# An antibody Fv against an HxlR-type helix-turn-helix protein

The target was an HTH hxlR-type domain-containing protein from Eubacteriales, possibly just one domain of it.

Target sequence: MKPQTTMTEGFKLIHDIFRLRWIPEIISTIGEGYHGYNEILSQIDFLSNTELNRKLKVLLERNVIDKKESEGYYLNEFGEDLHHIFKHFSDMSDKYLT

Starting Fv: VH: DVKLQESGGGLVQPGGSLKLSCAASGFTFLLYSMSWVRQTPEKRLEWVAYIRAGDDDTYYPDTVKGRFTISRDNAKNTLYLQMNSLKEDTAMYYCARGKGPFPNGRAFAVWGAGTTVTVSS VL: DIQMTQSPSSLSASLGGKVTITCKASQDINNILAWYQHKPGKGPRLLIHYADRLEPGIPSRFSGSGSGRDYSFSISNLEPEDIATYYCLQRFSGATFGGGTKLEIK

This is the structural model for those sequences.
Amino acid sequence: MKPQTTMTEGFKLIHDIFRLRWIPEIISTIGEGYHGYNEILSQIDFLSNTELNRKLKVLLERNVIDKKESEGYYLNEFGEDLHHIFKHFSDMSDKYLT
Amino acid sequence: DVKLQESGGGLVQPGGSLKLSCAASGFTFLLYSMSWVRQTPEKRLEWVAYIRAGDDDTYYPDTVKGRFTISRDNAKNTLYLQMNSLKEDTAMYYCARGKGPFPNGRAFAVWGAGTTVTVSS
Amino acid sequence: DIQMTQSPSSLSASLGGKVTITCKASQDINNILAWYQHKPGKGPRLLIHYADRLEPGIPSRFSGSGSGRDYSFSISNLEPEDIATYYCLQRFSGATFGGGTKLEIK
Repeated sequence: MKPQTTMTEGFKLIHDIFRLRWIPEIISTIGEGYHGYNEILSQIDFLSNTELNRKLKVLLERNVIDKKESEGYYLNEFGEDLHHIFKHFSDMSDKYLT
Repeated sequence: DVKLQESGGGLVQPGGSLKLSCAASGFTFLLYSMSWVRQTPEKRLEWVAYIRAGDDDTYYPDTVKGRFTISRDNAKNTLYLQMNSLKEDTAMYYCARGKGPFPNGRAFAVWGAGTTVTVSS
Repeated sequence: DIQMTQSPSSLSASLGGKVTITCKASQDINNILAWYQHKPGKGPRLLIHYADRLEPGIPSRFSGSGSGRDYSFSISNLEPEDIATYYCLQRFSGATFGGGTKLEIK
């Protein structure tokens, strides 16, 4: 039987990914259909190659994205769920904070 | 209904200072990176300042670095450009917004109609 | 800094015709290039980003192409509302606009 993660534990695990600089932007960019390295770089202002390489490594290690040979980077199931969380924040901001 | 409206332009002497404002409406201002871009009398377009959504990191070209300061007030949905030590800075100044909140993109996607700054002795 | 050389500086064409504008960068910019339309009294309008991707709501008669240092922008089926000045913008490093191309329709 698999133990359930408490809400506080789940929040901390997700927050540790989201708080890294550039990570929300990179996840969202891939989720919007930008898969090539230069495509991703082109969509995030002032992101350096060094930072993008480091953050893609983190996302691969955290099992958020997969690299498909010759096609680029794609969100896996976990990455898609993270992307949906971001879209929901934008929707809530439009609904409640404007 | 996305709208950007610049104000605060005018005539200023060399060495003087001026502060521009840009009122934003129709979108969640705090989620968007914002920029100032100017058009010179020679009709050249030049980027002059950028402020990132979230952490408010700022970026400037060398031509204005140290003289111009971009800032924002998210509670008032307003972008600012403080310009000091004015010299060859006569131009129409536009504020501009990125493409979207995630990703913001590198293009200047939405623009105001501009406000004119004239530096004249 | 990256220099952008835009050609021609002006051109004149007939309604229904096609025009092509070019931008050459001083170095590779990896397709991080946009095209803008600018009419007097208004702010510029983004037409194309990432060299060839049309913005939502932009007619398909506008197109972009190119790679590396060499980029092109075309308008086919010219209409009267296309009278404007057109600019390229590189965003690979900082931001540099091309010098602009004034389009007139005779």

Residues are numbered sequentially along each chain. All structures and changes in binding described here came from computation, not experiment.

The site centred on the target's N38–L47 stretch, where a helix gives way to a loop. VH R106 hydrogen-bonded to the backbone there, VL R91 formed a salt bridge with target D45, and VH W47, Y50 and Y59 surrounded target F46. Elsewhere, CDR-H2 met target R21, W22 and E25, while CDR-H1 reached target S93, D94 and T98.

## VH G105Y and VL R53H

Together, VH G105Y and VL R53H were predicted to be severely damaging. G105, in CDR-H3, had made a backbone-to-backbone hydrogen bond with target Q43. R53, in CDR-L2, had touched target Y34 and paired with E39. The mutant had no reliable binding pose and could not by itself show which swap was responsible.

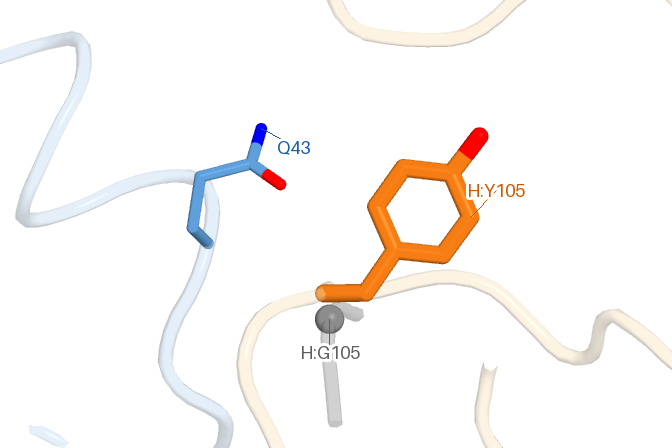
VH G105Y beside target Q43, with the old side chain in gray, the new one in orange and target residues in blue. Dashes in these pictures mark polar contacts in a single prediction; the text goes by what most predictions agree on, which may be fewer bonds.

## VH D55V

The CDR-H2 swap VH D55V was predicted to be tolerated. The aspartate's salt bridge with target R21 disappeared, and valine found no lasting contact. VH D57 and Y59 also engaged R21, which may have made this bridge dispensable. The starting design remained the current lead.

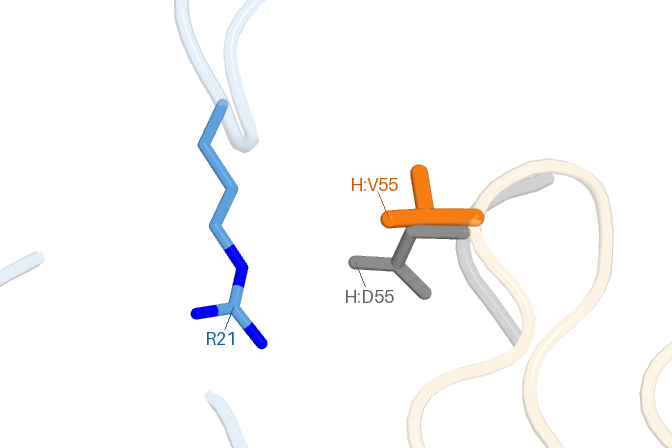
VH D55V and target R21.

## VH R106K and VL N30Y

Predicted affinity was lower with VH R106K and VL N30Y. In CDR-H3, R106 had hydrogen-bonded to the backbone of target L41, I44 and L47, while N30 in CDR-L1 had rested against target N38. No dependable pose emerged. Lysine keeps arginine's charge but lacks its broad array of hydrogen-bond donors, although the bulky tyrosine could equally have been the cause.

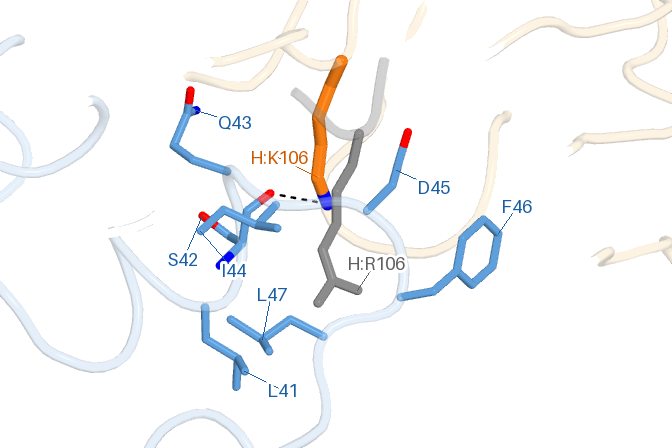
VH R106K with target residues L41 to L47.

## VL Y50M

VL Y50M left predicted affinity essentially unchanged and was not kept. The CDR-L2 tyrosine had lain across target N38, E39 and S42, whereas methionine reached only S42. VH P103 also shifted from target T29 to Y34. The ring's wider coverage apparently added little.

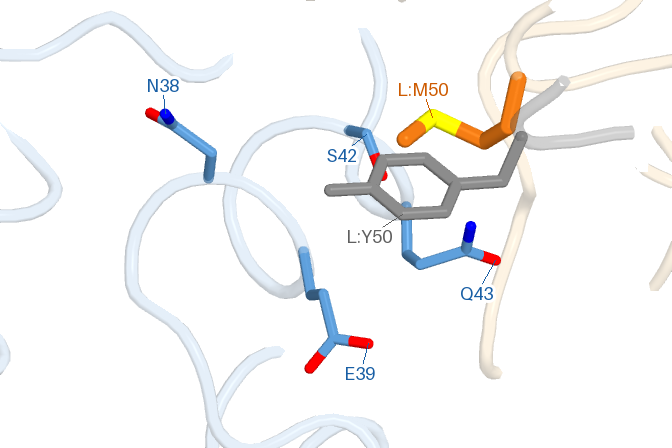
VL Y50M near target N38, E39, S42 and Q43.

## VH Y50P

With VH Y50P, predicted affinity fell sharply. This tyrosine, at the start of CDR-H2, had pressed against target D45 and F46, and the mutant could not be placed with confidence. Proline has no backbone NH and fits poorly within a β-strand, so it may have distorted the support for the loop.

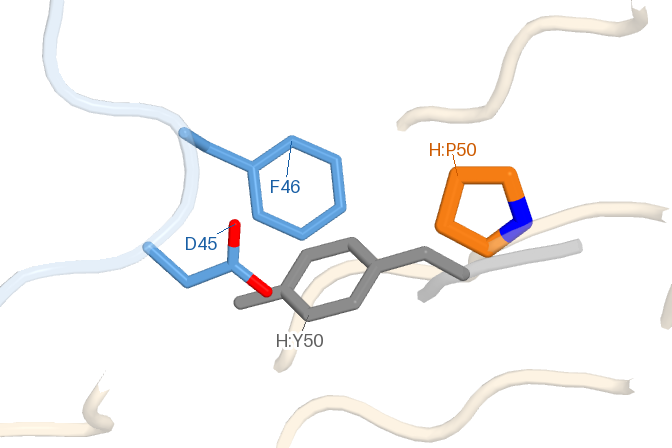
VH Y50P next to target D45 and F46.

## VH G105Y

On its own, VH G105Y was predicted to be severely damaging. Again no credible pose replaced the one in which glycine bonded to the backbone of target Q43. This swap was therefore enough to account for the result of the first double mutant. Glycine probably allowed a close approach or a loop conformation that tyrosine could not.

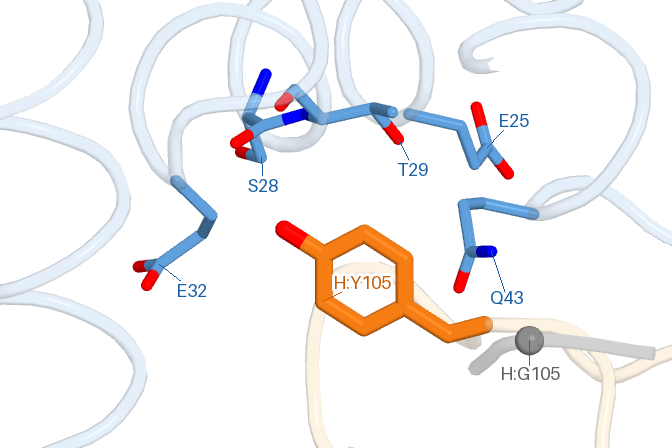
VH G105Y with target E25, S28, T29, E32 and Q43.

## VL R53H

Taken alone, VL R53H was predicted to be tolerated. Histidine gave up the salt bridge with target E39 and the contact with Y34. Other contacts may have compensated: VH Y50 hydrogen-bonded to target D45, VH P103 reached Y34, and VH R106 touched Q43. The current lead stayed as it was.

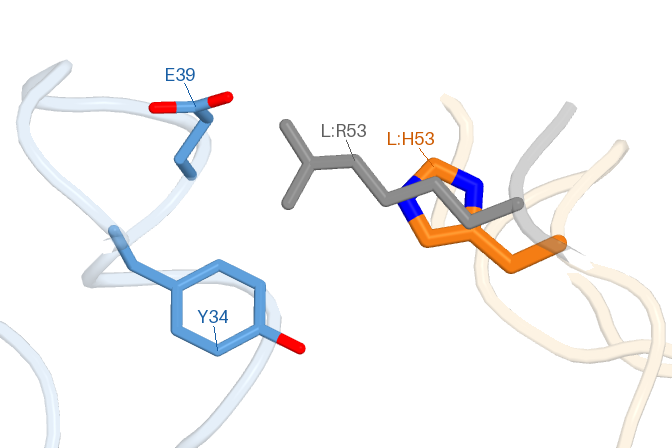
VL R53H near target Y34 and E39.

## VH R106W

VH R106W was predicted to be advantageous, and the mutant became the current lead. Arginine's hydrogen bonds to the backbone of target L41, I44 and L47 were lost. Tryptophan instead leaned on target Q43 and formed a backbone-to-backbone bond with it. The neighbouring VH A107 gained a backbone hydrogen bond to target D45, and VL R91 bonded to the backbone of target S42. The benefit may thus have come from a resettling of CDR-H3 as much as from the indole ring.

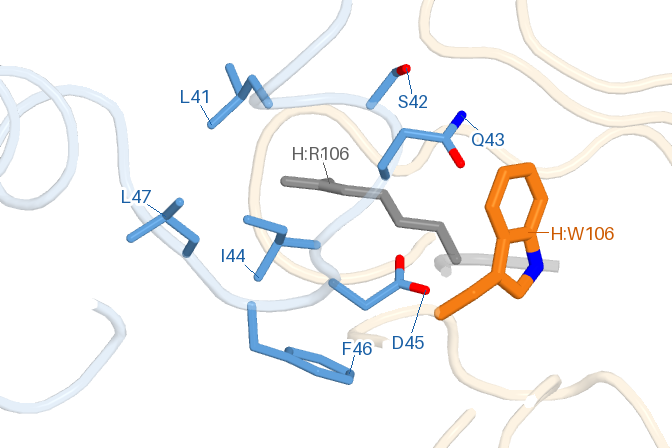
VH R106W with target residues L41 to L47.

## VL N30Q and VL F92Q

Combining VL N30Q with VL F92Q lowered predicted affinity, and the pair was dropped. Q30 kept the hydrogen bond to target N38 that N30 made in the current lead, and added one to N49. In CDR-L3, F92 had covered target L41, but Q92 only grazed N49. Losing that hydrophobic contact was a plausible cause, though neither swap was tested alone.

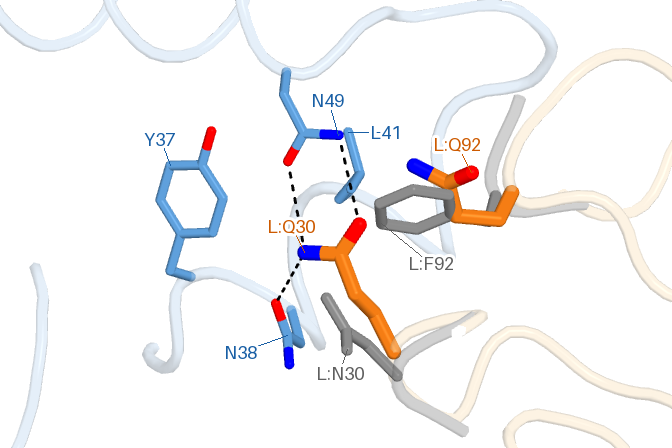
VL N30Q and F92Q with target Y37, N38, L41 and N49.

## VH L31R

Predicted affinity rose with VH L31R, which was carried forward alongside W106. The CDR-H1 leucine had simply touched target S93, whereas arginine formed a salt bridge with D94. VH T28 lost its contacts with target D94 and T98, and VH Y50 gained a hydrogen bond to D45. A long, positive side chain seemed to suit this acidic helix better than a hydrophobic one.

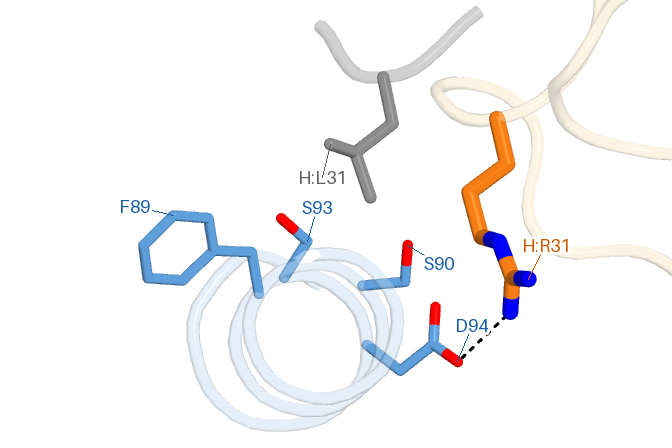
VH L31R near target F89, S90, S93 and D94.

## VH W106K and VL N30Y

The pairing of VH W106K with VL N30Y was predicted to be highly damaging. In the current lead, W106 touched target S42 and bonded through its backbone to D45, while N30 hydrogen-bonded to target N38. As before, lysine and tyrosine at these positions gave no trustworthy pose. They were never tested apart, so their separate effects remained unknown.

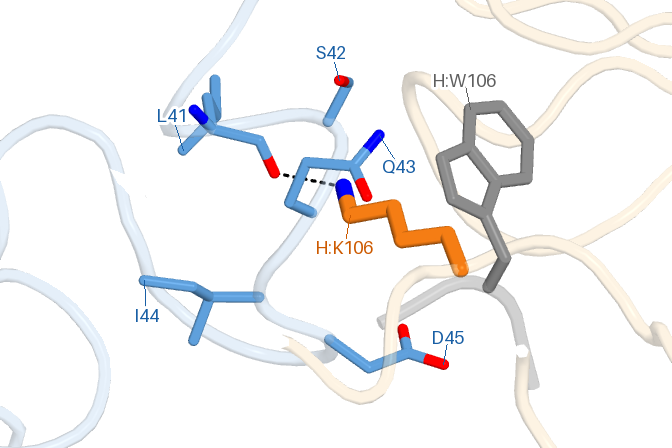
VH W106K with target residues L41 to D45.

## VH W106R

The reversion VH W106R was predicted to be neutral, and the current lead kept its tryptophan. Arginine recovered its bonds to the backbone of target L41, I44 and L47, and VH G105 regained its bond to Q43. In exchange, VH Y50 and A107 lost their hydrogen bonds to target D45. With VH R31 present, the two arrangements appeared comparable, so tryptophan's earlier advantage may have depended on context.

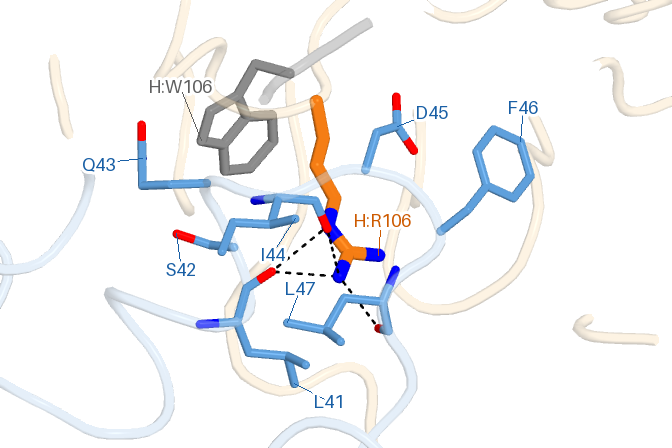
VH W106R with target residues L41 to L47.

## VH Y50V and VH W106R

When VH Y50V accompanied VH W106R, predicted affinity was higher, and both swaps entered the current lead. Valine kept contact with target F46 but relinquished tyrosine's hold on D45. R106 again engaged the target backbone, and VH R52 gained a hydrogen bond to the backbone of D45.

Because the reversion alone had been neutral, the gain pointed to valine, at least in the presence of R106. Unlike proline, valine suits a β-strand, and its small size may have let R52 approach the target loop.

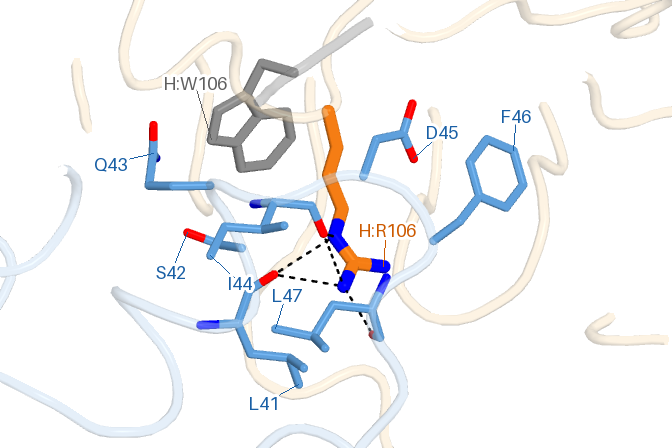
VH W106R, in the mutant also carrying VH Y50V, with target residues L41 to L47.

## VH N104R

VH N104R brought a steep drop in predicted affinity and was discarded. The CDR-H3 asparagine had only brushed target Q43, while arginine formed a salt bridge with E32. However, VL Y50 lost a hydrogen bond to the backbone of target E39, and VL R53 no longer lay against that residue. The larger side chain may have disturbed the fit of VL, but these contacts did not fully explain so large a loss.

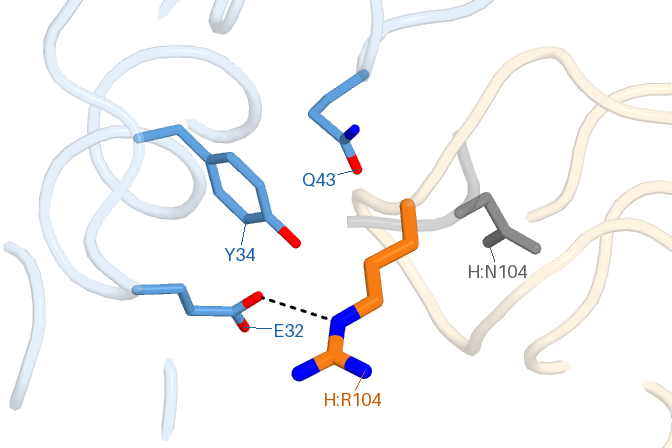
VH N104R near target E32, Y34 and Q43.

## VH F102I and VL R91S

The mutant carrying VH F102I and VL R91S had much lower predicted affinity and was set aside. F102, in CDR-H3, had rested on target S28 and F86, whereas isoleucine scarcely reached E25. In CDR-L3, serine could not replace R91's salt bridge with target D45. VH R52 and R106 also lost contacts with D45, suggesting a wider loosening around that residue, though either swap could have contributed.

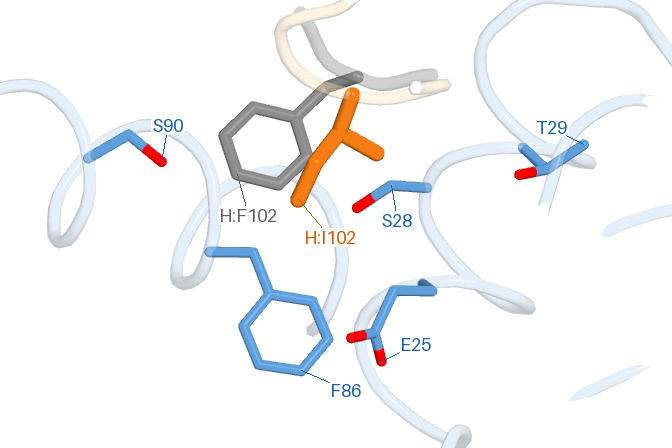
VH F102I with target E25, S28, T29, F86 and S90.

## VH F102I and VL N30Q

VH F102I together with VL N30Q was predicted to be advantageous, and both swaps were kept. Isoleucine lay against target E32 instead of S28 and F86. The longer glutamine hydrogen-bonded to both target N38 and N49, where asparagine had reached only N38. Neither swap could be credited separately. Their joint result did suggest that VL F92Q and VL R91S had been the liabilities in the earlier pairs.

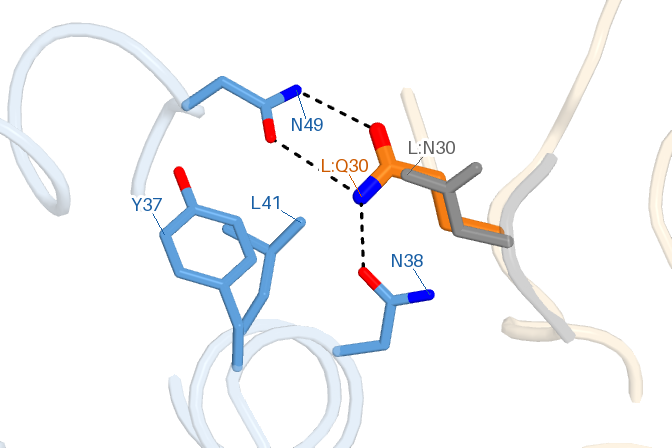
VL N30Q with target Y37, N38, L41 and N49.

## The resulting design

This last mutant was the best design overall, with a confidently modelled interface and much higher predicted affinity than the start. It carried VH L31R, Y50V and F102I, plus VL N30Q. VH position 106 had returned to arginine.

Final Fv: VH: DVKLQESGGGLVQPGGSLKLSCAASGFTFLRYSMSWVRQTPEKRLEWVAVIRAGDDDTYYPDTVKGRFTISRDNAKNTLYLQMNSLKEDTAMYYCARGKGPIPNGRAFAVWGAGTTVTVSS VL: DIQMTQSPSSLSASLGGKVTITCKASQDIQNILAWYQHKPGKGPRLLIHYADRLEPGIPSRFSGSGSGRDYSFSISNLEPEDIATYYCLQRFSGATFGGGTKLEIK

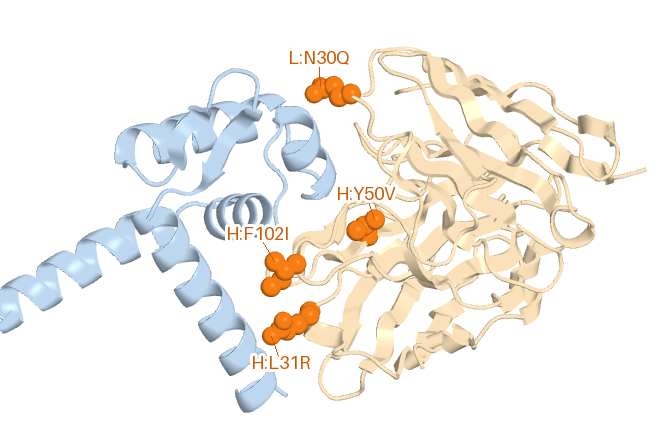
The final complex, with the target in pale blue, the binder in pale orange and side chains that differ from the start as orange spheres.

## What the target wants from a binder

The predictions favored a close fit around the target's L41–L47 segment. This meant glycine at VH 105 against target Q43, and arginine at VH 106 bonding to the target backbone, with tryptophan a workable alternative beside VH Y50. Target F46 suited a hydrophobic surround of VH W47, Y59 and a compact V50. Evidence from paired swaps also supported keeping VL R91 for target D45 and VL F92 for target L41.

Farther out, the models favored arginine at VH 31, which in the final design paired with both target D91 and D94. Glutamine at VL 30, spanning target N38 and N49, was favored in combination with VH I102. VH D55, VL Y50 and VL R53 could each be replaced with little predicted effect.

The predictions argued against tyrosine at VH 105, proline at VH 50, arginine at VH 104, and the pairing of VH K106 with VL Y30. A new salt bridge was no guarantee of higher predicted affinity, whose value seemed to depend on how well the rest of the interface accommodated it.